User: What surface does this antibody Fv cover on its target, small ribosomal subunit protein bS6 from Candidatus Nealsonbacteria?

Target: MKNYQLAVLADPDIVDESAEEIKNKIIASVQNEGGLVISSSKTEKRKLGHPIKGKISAFFFALDISFDPKKISQIKSNLNSEKSILRCMIIIKEMTEERPGKIEAPQKDPEEKKVELEKMDEKIDEILQ

Starting design: VH: QVQLVQSGAEVKKPGASVKVSCKASGYTFKRYLEHWVRQAPGQRLEWMGDILGKHVFVGYNQKFKGRVTITRDTSASTAYMELSSLRSEDTAVYYCARNYGLTVHSWGQGTLVTVSS VL: DIVMTQSPLSLPVTPGEPASISCRSRQSLLDYDGYILLAWYLQKPGQSPQLLIYKASNRASGVPDRFSGSGSGTDFTLKISRVEAEDVGVYYCFQSFQFPRTFGGGTKLEIK

The predicted pose of the binder on its target:
């Protein structure tokens, strides 16, 4: 299990309650796969710094989760395939409490993977006003 | 006004499958979540599942694991629920409904499915 | 699964008198945005269910103001301030907080 932030931008043209249902279904998917939702931001409609799929605003929320790193890319892929999702981003969170002296096998840890996720975090700051 | 019109009653034998349709009107179908709920004679209401999209956006009650499939055709404003490997215990009225207020809101008229040998 | 327990199972009422129906959940129904995801339905004889109350205390459109919902966390109450003959049927509570979504066992309101 690793800590992630899952940041989601949803189609601004859906109804507010469907944006809440989107969040609730993502939470359920995390839980069904053995993950834990640590916290959630409020769902808010935000202006975008640059258009995404022709939209200049989006519903935005972020979830802090503990989740299996082998499964995290499937959630991102599933969300990015949905028409109501403009963008889904995964950000690595600090892992201090997950390391009581036990080392996860593997992280031969591709530095390229860490770099990519850090770049996406910077991209969130650019996307949102 | 929101309307959900379901397909007609069906009689099936054990082991068969049934597919119930639900045609929506009076709202932008693709923007709302749709529920399926059933009620066996004399029993409580039972949530079967819902749909707002694909994959993560389709939810099922594990009681029906592997037997229920919920789909929709957004161009036809129609939702479908298919229940396979029917048993006599599946005799029930099956409802579709639109989500609103973060709950099951506007209900279809119901579809009686009778499973008998 | 969140078990939803209703009481009483049967509620005979004299017309014009108040009625109160209890629903208890085994877990809190408060979501991350502060909504209490509890609803109440009435199923009149031979009809589809109809929504009365959503988010614990909000009346659905067209529902008379003699119906009110209250509660927090795990304990919820539906009140009818003055029962009318048209109120006969089975009342269900419902949680939409956790999958699978679950109904209570029902409370049959009858005119005595």
């Amino acid at each position: 299990m690793k800590n992630y932030q899952l940041a989601v931008l949803a189609d601004p043209d859906i109804v507010d309650e469907s944006a809440e249902e989107i969040k609730n279904k993502i939470i359920a998917s995390v839980q069904n796969e053995g993950g834990l939702v640590i916290s959630s931001s409020k769902t808010e409609k935000r202006k975008l710094g640059h258009p995404i799929k022709g939209k200049i605003s989006a519903f935005f929320f972020a979830l802090d989760i503990s989740f299996d790193p082998k499964k995290i890319s499937q959630i991102k892929s599933n969300l990015n395939s949905e028409k109501s999702i403009l963008r889904c981003m995964i950000i690595i969170k600090e892992m201090t409490e997950e390391r009581p002296g036990k080392i996860e096998a593997p992280q031969k840890d591709p530095e390229e993977k860490k770099v990519e996720l850090e770049k996406m975090d910077e991209k969130i700051d650019e996307i949102l006003q | 006004q929101v309307q959900l019109v379901q397909s007609g009653a069906e009689v099936k034998k054990p082991g068969a499958s049934v597919k119930v349709s639900c045609k929506a009107s009076g709202y932008t179908f693709k923007r709302y979540l749709e529920h399926w709920v059933r009620q066996a004679p004399g029993q409580r209401l039972e949530w079967m599942g819902d749909i707002l999209g694909k994959h993560v956006f389709v939810g099922y009650n594990q009681k029906f694991k592997g037997r229920v499939t919920i789909t929709r055709d957004t161009s036809a404003s129609t939702a479908y629920m298919e229940l396979s490997s029917l048993r006599s215990e599946d005799t029930a009225v099956y409802y579709c409904a639109r989500n609103y207020g973060l709950t099951v809101h506007s209900w279809g008229q119901g579809t009686l499915v009778t499973v008998s040998s | 699964d969140i078990v939803m327990t209703q009481s009483p199972l049967s509620l005979p009422v004299t017309p014009g008198e108040p009625a109160s129906i209890s629903c208890r959940s085994r877990q809190s129904l408060l979501d991350y945005d502060g909504y209490i995801l509890l609803a109440w339905y009435l199923q009149k004889p031979g009809q589809s269910p109809q929504l009365l109350i959503y988010k614990a205390s909000n009346r659905a459109s067209g529902v008379p103001d003699r119906f009110s919902g209250s509660g927090s966390g795990t304990d919820f109450t539906l009140k009818i301030s003055r029962v009318e003959a048209e109120d006969v049927g089975v009342y269900y509570c419902f949680q939409s907080f956790q999958f699978p979504r679950t109904f209570g066992g029902g409370t049959k309101l009858e005119i005595k």

Advisor: It covers a helix bearing target E17, E20, E21, I22 and K25, plus nearby loops and a strand. Numbering is sequential along each chain, including VH and VL. All structures and binding outcomes here are predicted rather than measured.

User: How does the replacement VH L33D fare?

Advisor: It ranks far lower than the start, which remains the running best. VH L33, in CDR-H1, rests against target E21. Aspartate would put two negative charges together, so repulsion is plausible, but the variant yields no reliable pose to inspect.

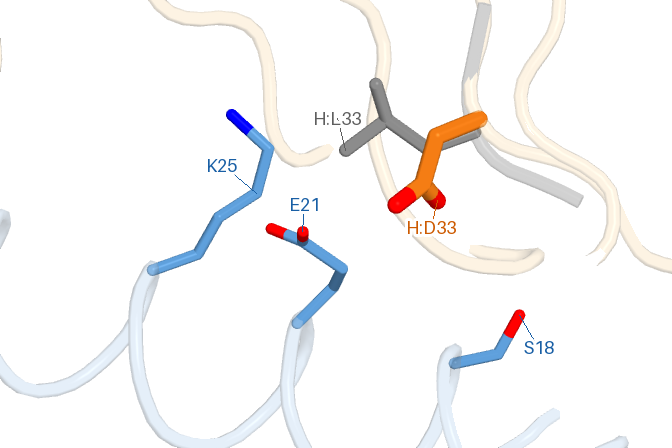
VH L33D overlaid on the earlier pose by target S18, E21 and K25, with the old side chain gray, the new orange and target residues blue. Here and below, any dashes link polar atoms that lie close in one sampled model; the discussion ignores those that don't recur across predictions.

User: What about VH G101K?

Advisor: This variant ranks higher and becomes the running best. The CDR-H3 glycine makes a backbone hydrogen bond to target E17, whereas lysine only grazes that residue. VH R31 also loses its packing against target D13. These contacts don't explain the gain.

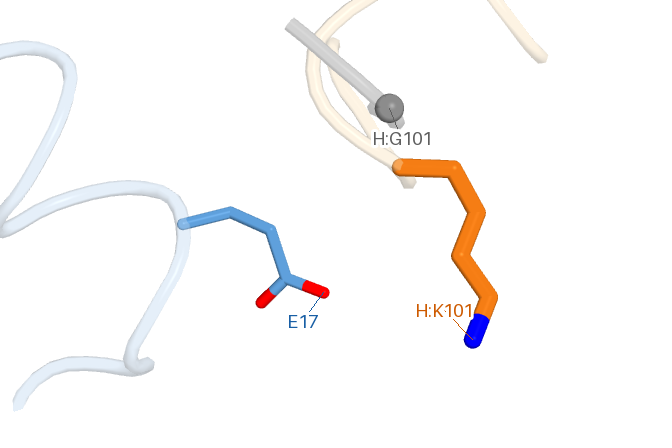
VH G101K beside target E17.

User: And VH K30T/L33F?

Advisor: The pair ranks higher, and both replacements carry forward. Neither residue at VH 30 has a steady target contact. At VH 33, leucine touches only target E21, while phenylalanine spans S18, E21, I22 and K25. Broader coverage of the helix probably helps, though this variant cannot divide the credit.

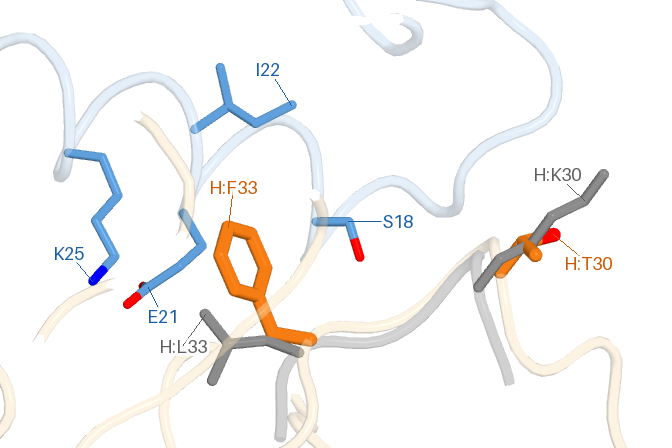
VH K30T/L33F with target S18, E21, I22 and K25.

User: What happens with VH Y32L plus VL F99Y?

Advisor: It ranks far lower than the running best. VH 32 loses its contact with target V15. VL 99, in CDR-L3, goes from lying against target N24, K25 and A28 to hydrogen bonding with K25 and touching A28 and N32. The pose shifts, and either replacement could be responsible.

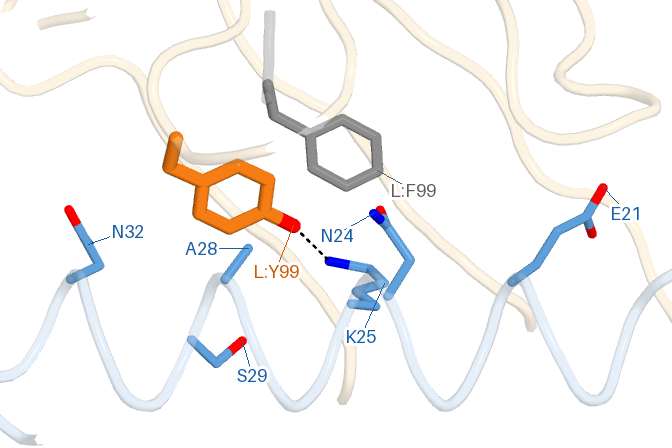
VL F99Y among target E21, N24, K25, A28, S29 and N32.

User: How about VH Y32F/F33S?

Advisor: That ranks far lower too. Phenylalanine at VH 32 only brushes target V15 and S18. Serine at VH 33 hydrogen bonds to target E21 but gives up the ring's broad contact with the helix. The new bond seemingly cannot offset the packing lost at both positions.

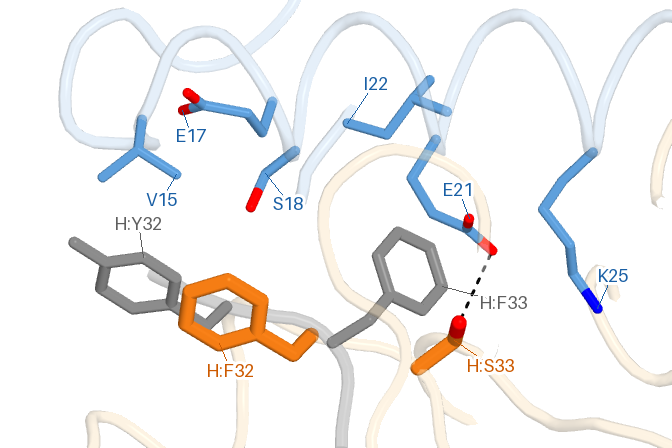
VH Y32F/F33S with target V15, E17, S18, E21, I22 and K25.

User: Where does VL D33N land?

Advisor: It ranks about level and is not kept. This CDR-L1 position trades a salt bridge with target K23 for a hydrogen bond to target E20, so the two polar interactions may be of similar value.

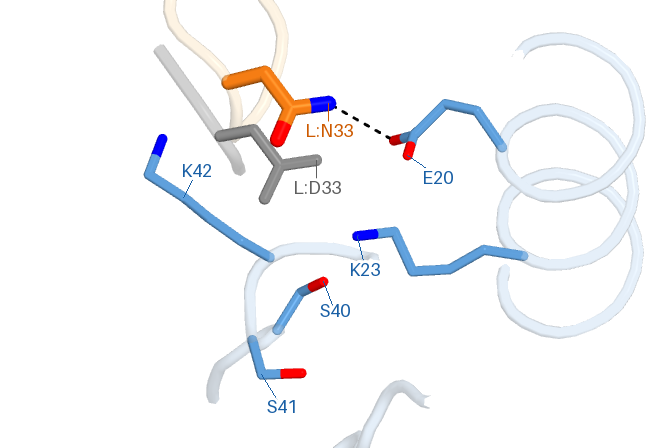
VL D33N near target E20, K23, S40, S41 and K42.

User: And VL F99Y alone?

Advisor: It ranks lower than the running best. Tyrosine hydrogen bonds to target E21 and still touches K25 and A28, but loses N24. VH L102 also loses contact with target E21. Accommodating the added hydroxyl may disturb packing along the helix.

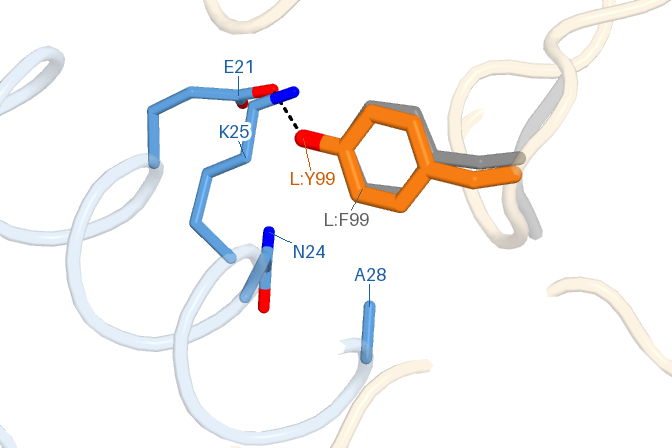
VL F99Y with target E21, N24, K25 and A28.

User: What does VH F33W/L52G do?

Advisor: The variant ranks far lower, with no dependable pose. In the running best, both VH F33 and VH L52 touch target I22. Tryptophan might crowd the helix, while glycine removes a hydrophobic side chain and could loosen CDR-H2, but neither effect is isolated.

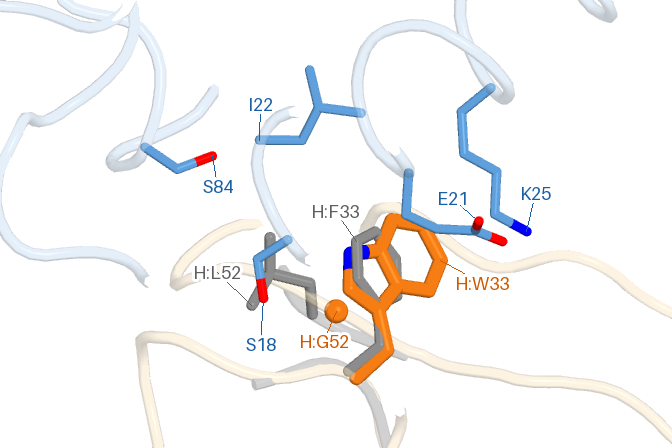
VH F33W/L52G overlaid on the earlier pose by target S18, E21, I22, K25 and S84.

User: How does VH H55N/V58T compare?

Advisor: It ranks higher, making it the running best. Histidine at VH 55 only skims target E82, whereas asparagine sits against K83 and hydrogen bonds to S84. VH 58 goes from no steady contact to a faint one with target K25. Nearby, VH R31 exchanges its hydrogen bond to target D13 for a backbone pairing with V15, and VH L52 moves from target I22 to I14. A better fit to the loops may explain the gain, which belongs to the pair.

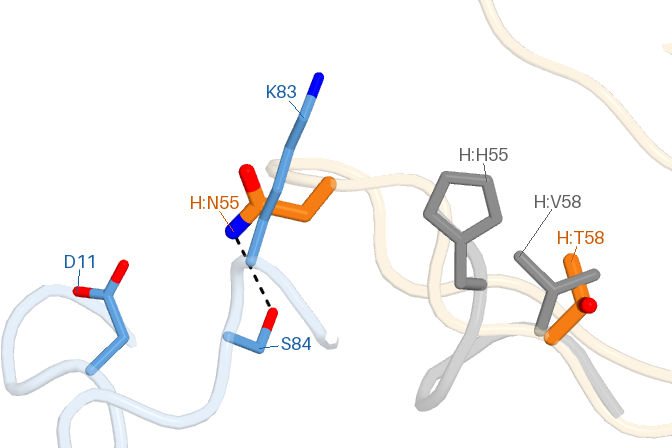
VH H55N/V58T by target D11, K83 and S84, with the old binder overlaid on the new pose.

User: What about VH L52W with VL Y32F?

Advisor: Together they rank far lower. VH 52 leaves target I14 for I22, K25, L79, E82 and I85. VL 32 loses target I27 and lies along the strand from V37 to S40. The pose shifts, and VH R31 loses its hold on target I14 and V15. Tryptophan's extra contacts may come at the expense of that loop.

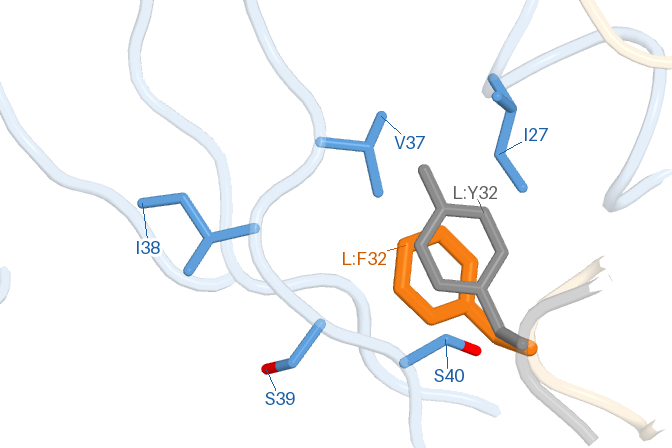
VL Y32F with target I27, V37, I38, S39 and S40.

User: And VL Y32Q/D33E?

Advisor: This one ranks lower. VL Y32 lies against target I27, V37 and S40, while glutamine touches S39 and hydrogen bonds to the S40 backbone. VL 33 now sits near the like charge of target E20 with either acid. Losing the ring's hydrophobic contacts is a plausible cost, though not separately tested.

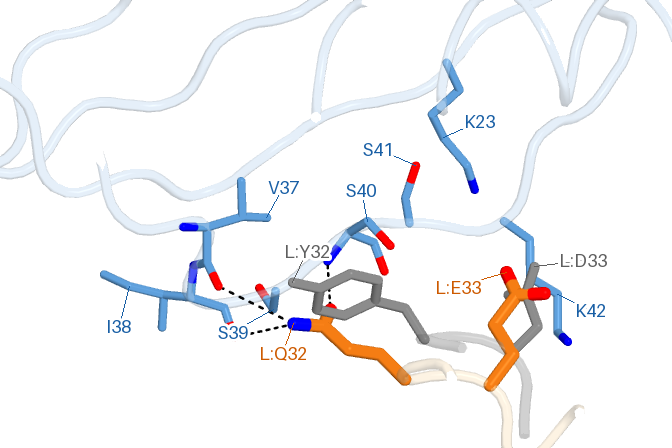
VL Y32Q/D33E near target K23 and V37 through K42.

User: What comes of VH R31Y/K54D?

Advisor: It ranks lower than the running best. Tyrosine preserves the backbone hydrogen bonds from VH 31 to target V15 and S18. At VH 54, salt bridges to target D11 and D13 give way to one with K83, and VH N55 loses target K83 and S84. The charge reversal may disrupt contacts with both loops, although tyrosine could contribute.

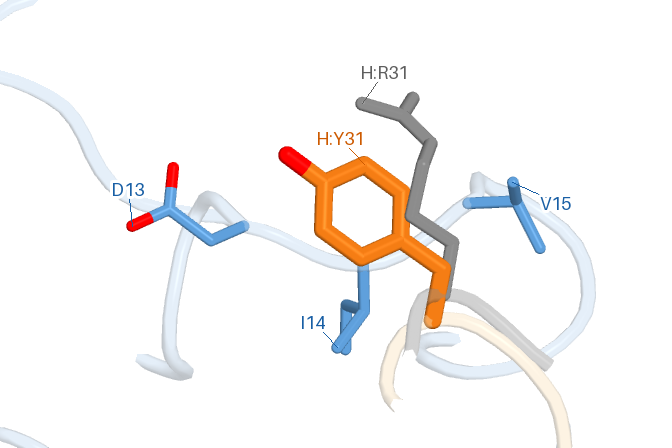
VH R31Y beside target D13, I14 and V15.

User: How does VH F57V/T58L do?

Advisor: It ranks far lower and gives no trustworthy pose. VH F57 bridges target I22 and K25 on the helix and E82, S84 and I85 in a loop, while VH T58 hardly reaches the target. Valine is probably too short to span that gap, but the leucine may matter too.

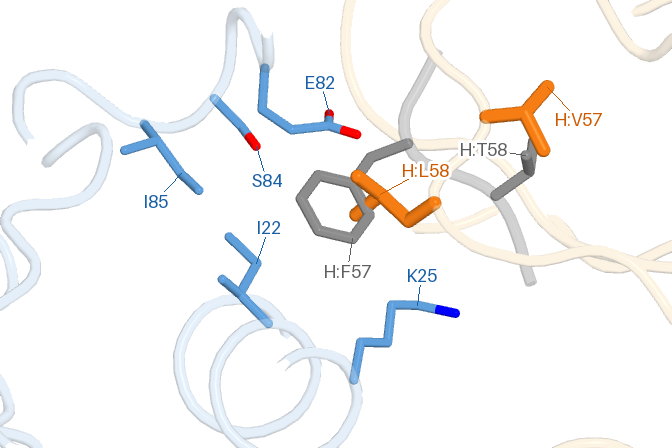
VH F57V/T58L with target I22, K25, E82, S84 and I85.

User: And VH F33V alone?

Advisor: The variant ranks lower. Valine keeps target S18 and E21 but misses I22 and K25. As a single replacement, it supports the inference that phenylalanine's reach matters, beyond simply being hydrophobic.

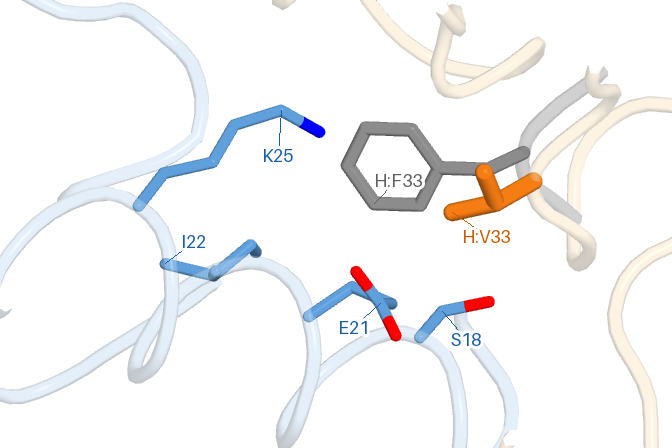
VH F33V with target S18, E21, I22 and K25.

User: What about VH F33L with VL F99E?

Advisor: That combination ranks far lower. Leucine likewise misses target I22 and K25. Glutamate at VL 99 swaps packing against target N24 and K25 for a salt bridge to K25, while VH K54 loses its bridges to target D11 and D13. The new charge pair apparently cannot repay those losses.

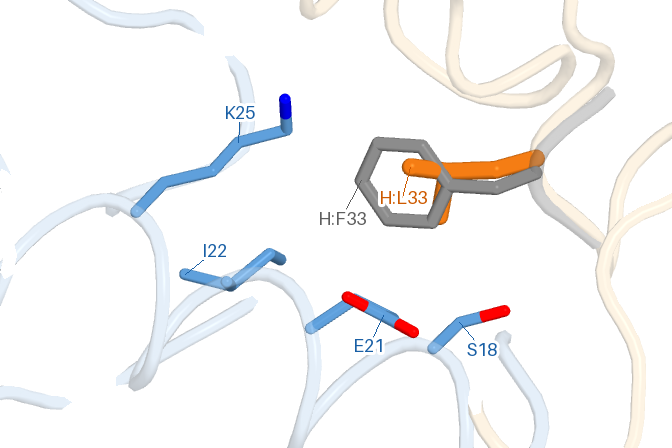
VH F33L with target S18, E21, I22 and K25.

User: How does VH Y32S fare?

Advisor: It ranks far lower than the running best. Serine loses tyrosine's contact with target V15, the pose shifts, and VH R31 loses its backbone hydrogen bonds to target V15 and S18. This suggests that tyrosine positions CDR-H1, consistent with the paired variants carrying leucine or phenylalanine here.

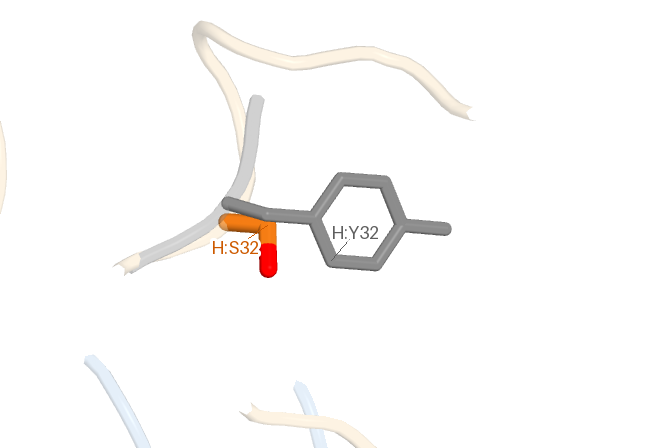
VH Y32S, with the old binder overlaid on the new pose and no target residue close enough to draw.

User: Which design is best overall?

Advisor: The one carrying VH K30T/L33F/H55N/V58T/G101K, with VL unchanged. It ranks far higher than the start, and its interface is confidently predicted.

Final design: VH: QVQLVQSGAEVKKPGASVKVSCKASGYTFTRYFEHWVRQAPGQRLEWMGDILGKNVFTGYNQKFKGRVTITRDTSASTAYMELSSLRSEDTAVYYCARNYKLTVHSWGQGTLVTVSS VL: DIVMTQSPLSLPVTPGEPASISCRSRQSLLDYDGYILLAWYLQKPGQSPQLLIYKASNRASGVPDRFSGSGSGTDFTLKISRVEAEDVGVYYCFQSFQFPRTFGGGTKLEIK

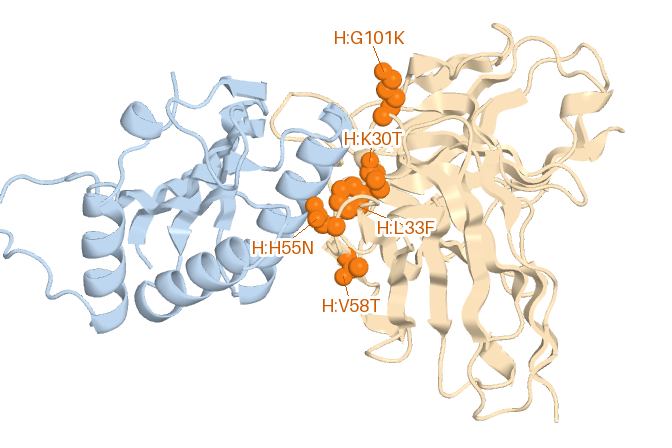
The whole final complex, with the target pale blue, the binder pale orange and side chains that differ from the start as orange spheres.

User: What does this target want from a binder?

Advisor: The predictions favor aromatic packing on and beside the helix. Single replacements support phenylalanine at VH 33 across target S18, E21, I22 and K25, tyrosine at VH 32 against target V15, and phenylalanine at VL 99 against target N24 and K25. Paired replacements suggest keeping VH F57 between helix and loop, and VL Y32 by the strand.

Around those rings, they favor polar partners, again on paired evidence: VH K54 for target D11 and D13, and VH N55 for target S84. Lysine is preferred to glycine at VH 101, for unclear reasons.

They disfavor an acid at VH 33, shrinking the key rings, adding a hydroxyl at VL 99, and the combinations with tryptophan at VH 33 or 52. On this charged surface, variants that trade aromatic packing for a hydrogen bond or salt bridge repeatedly rank lower.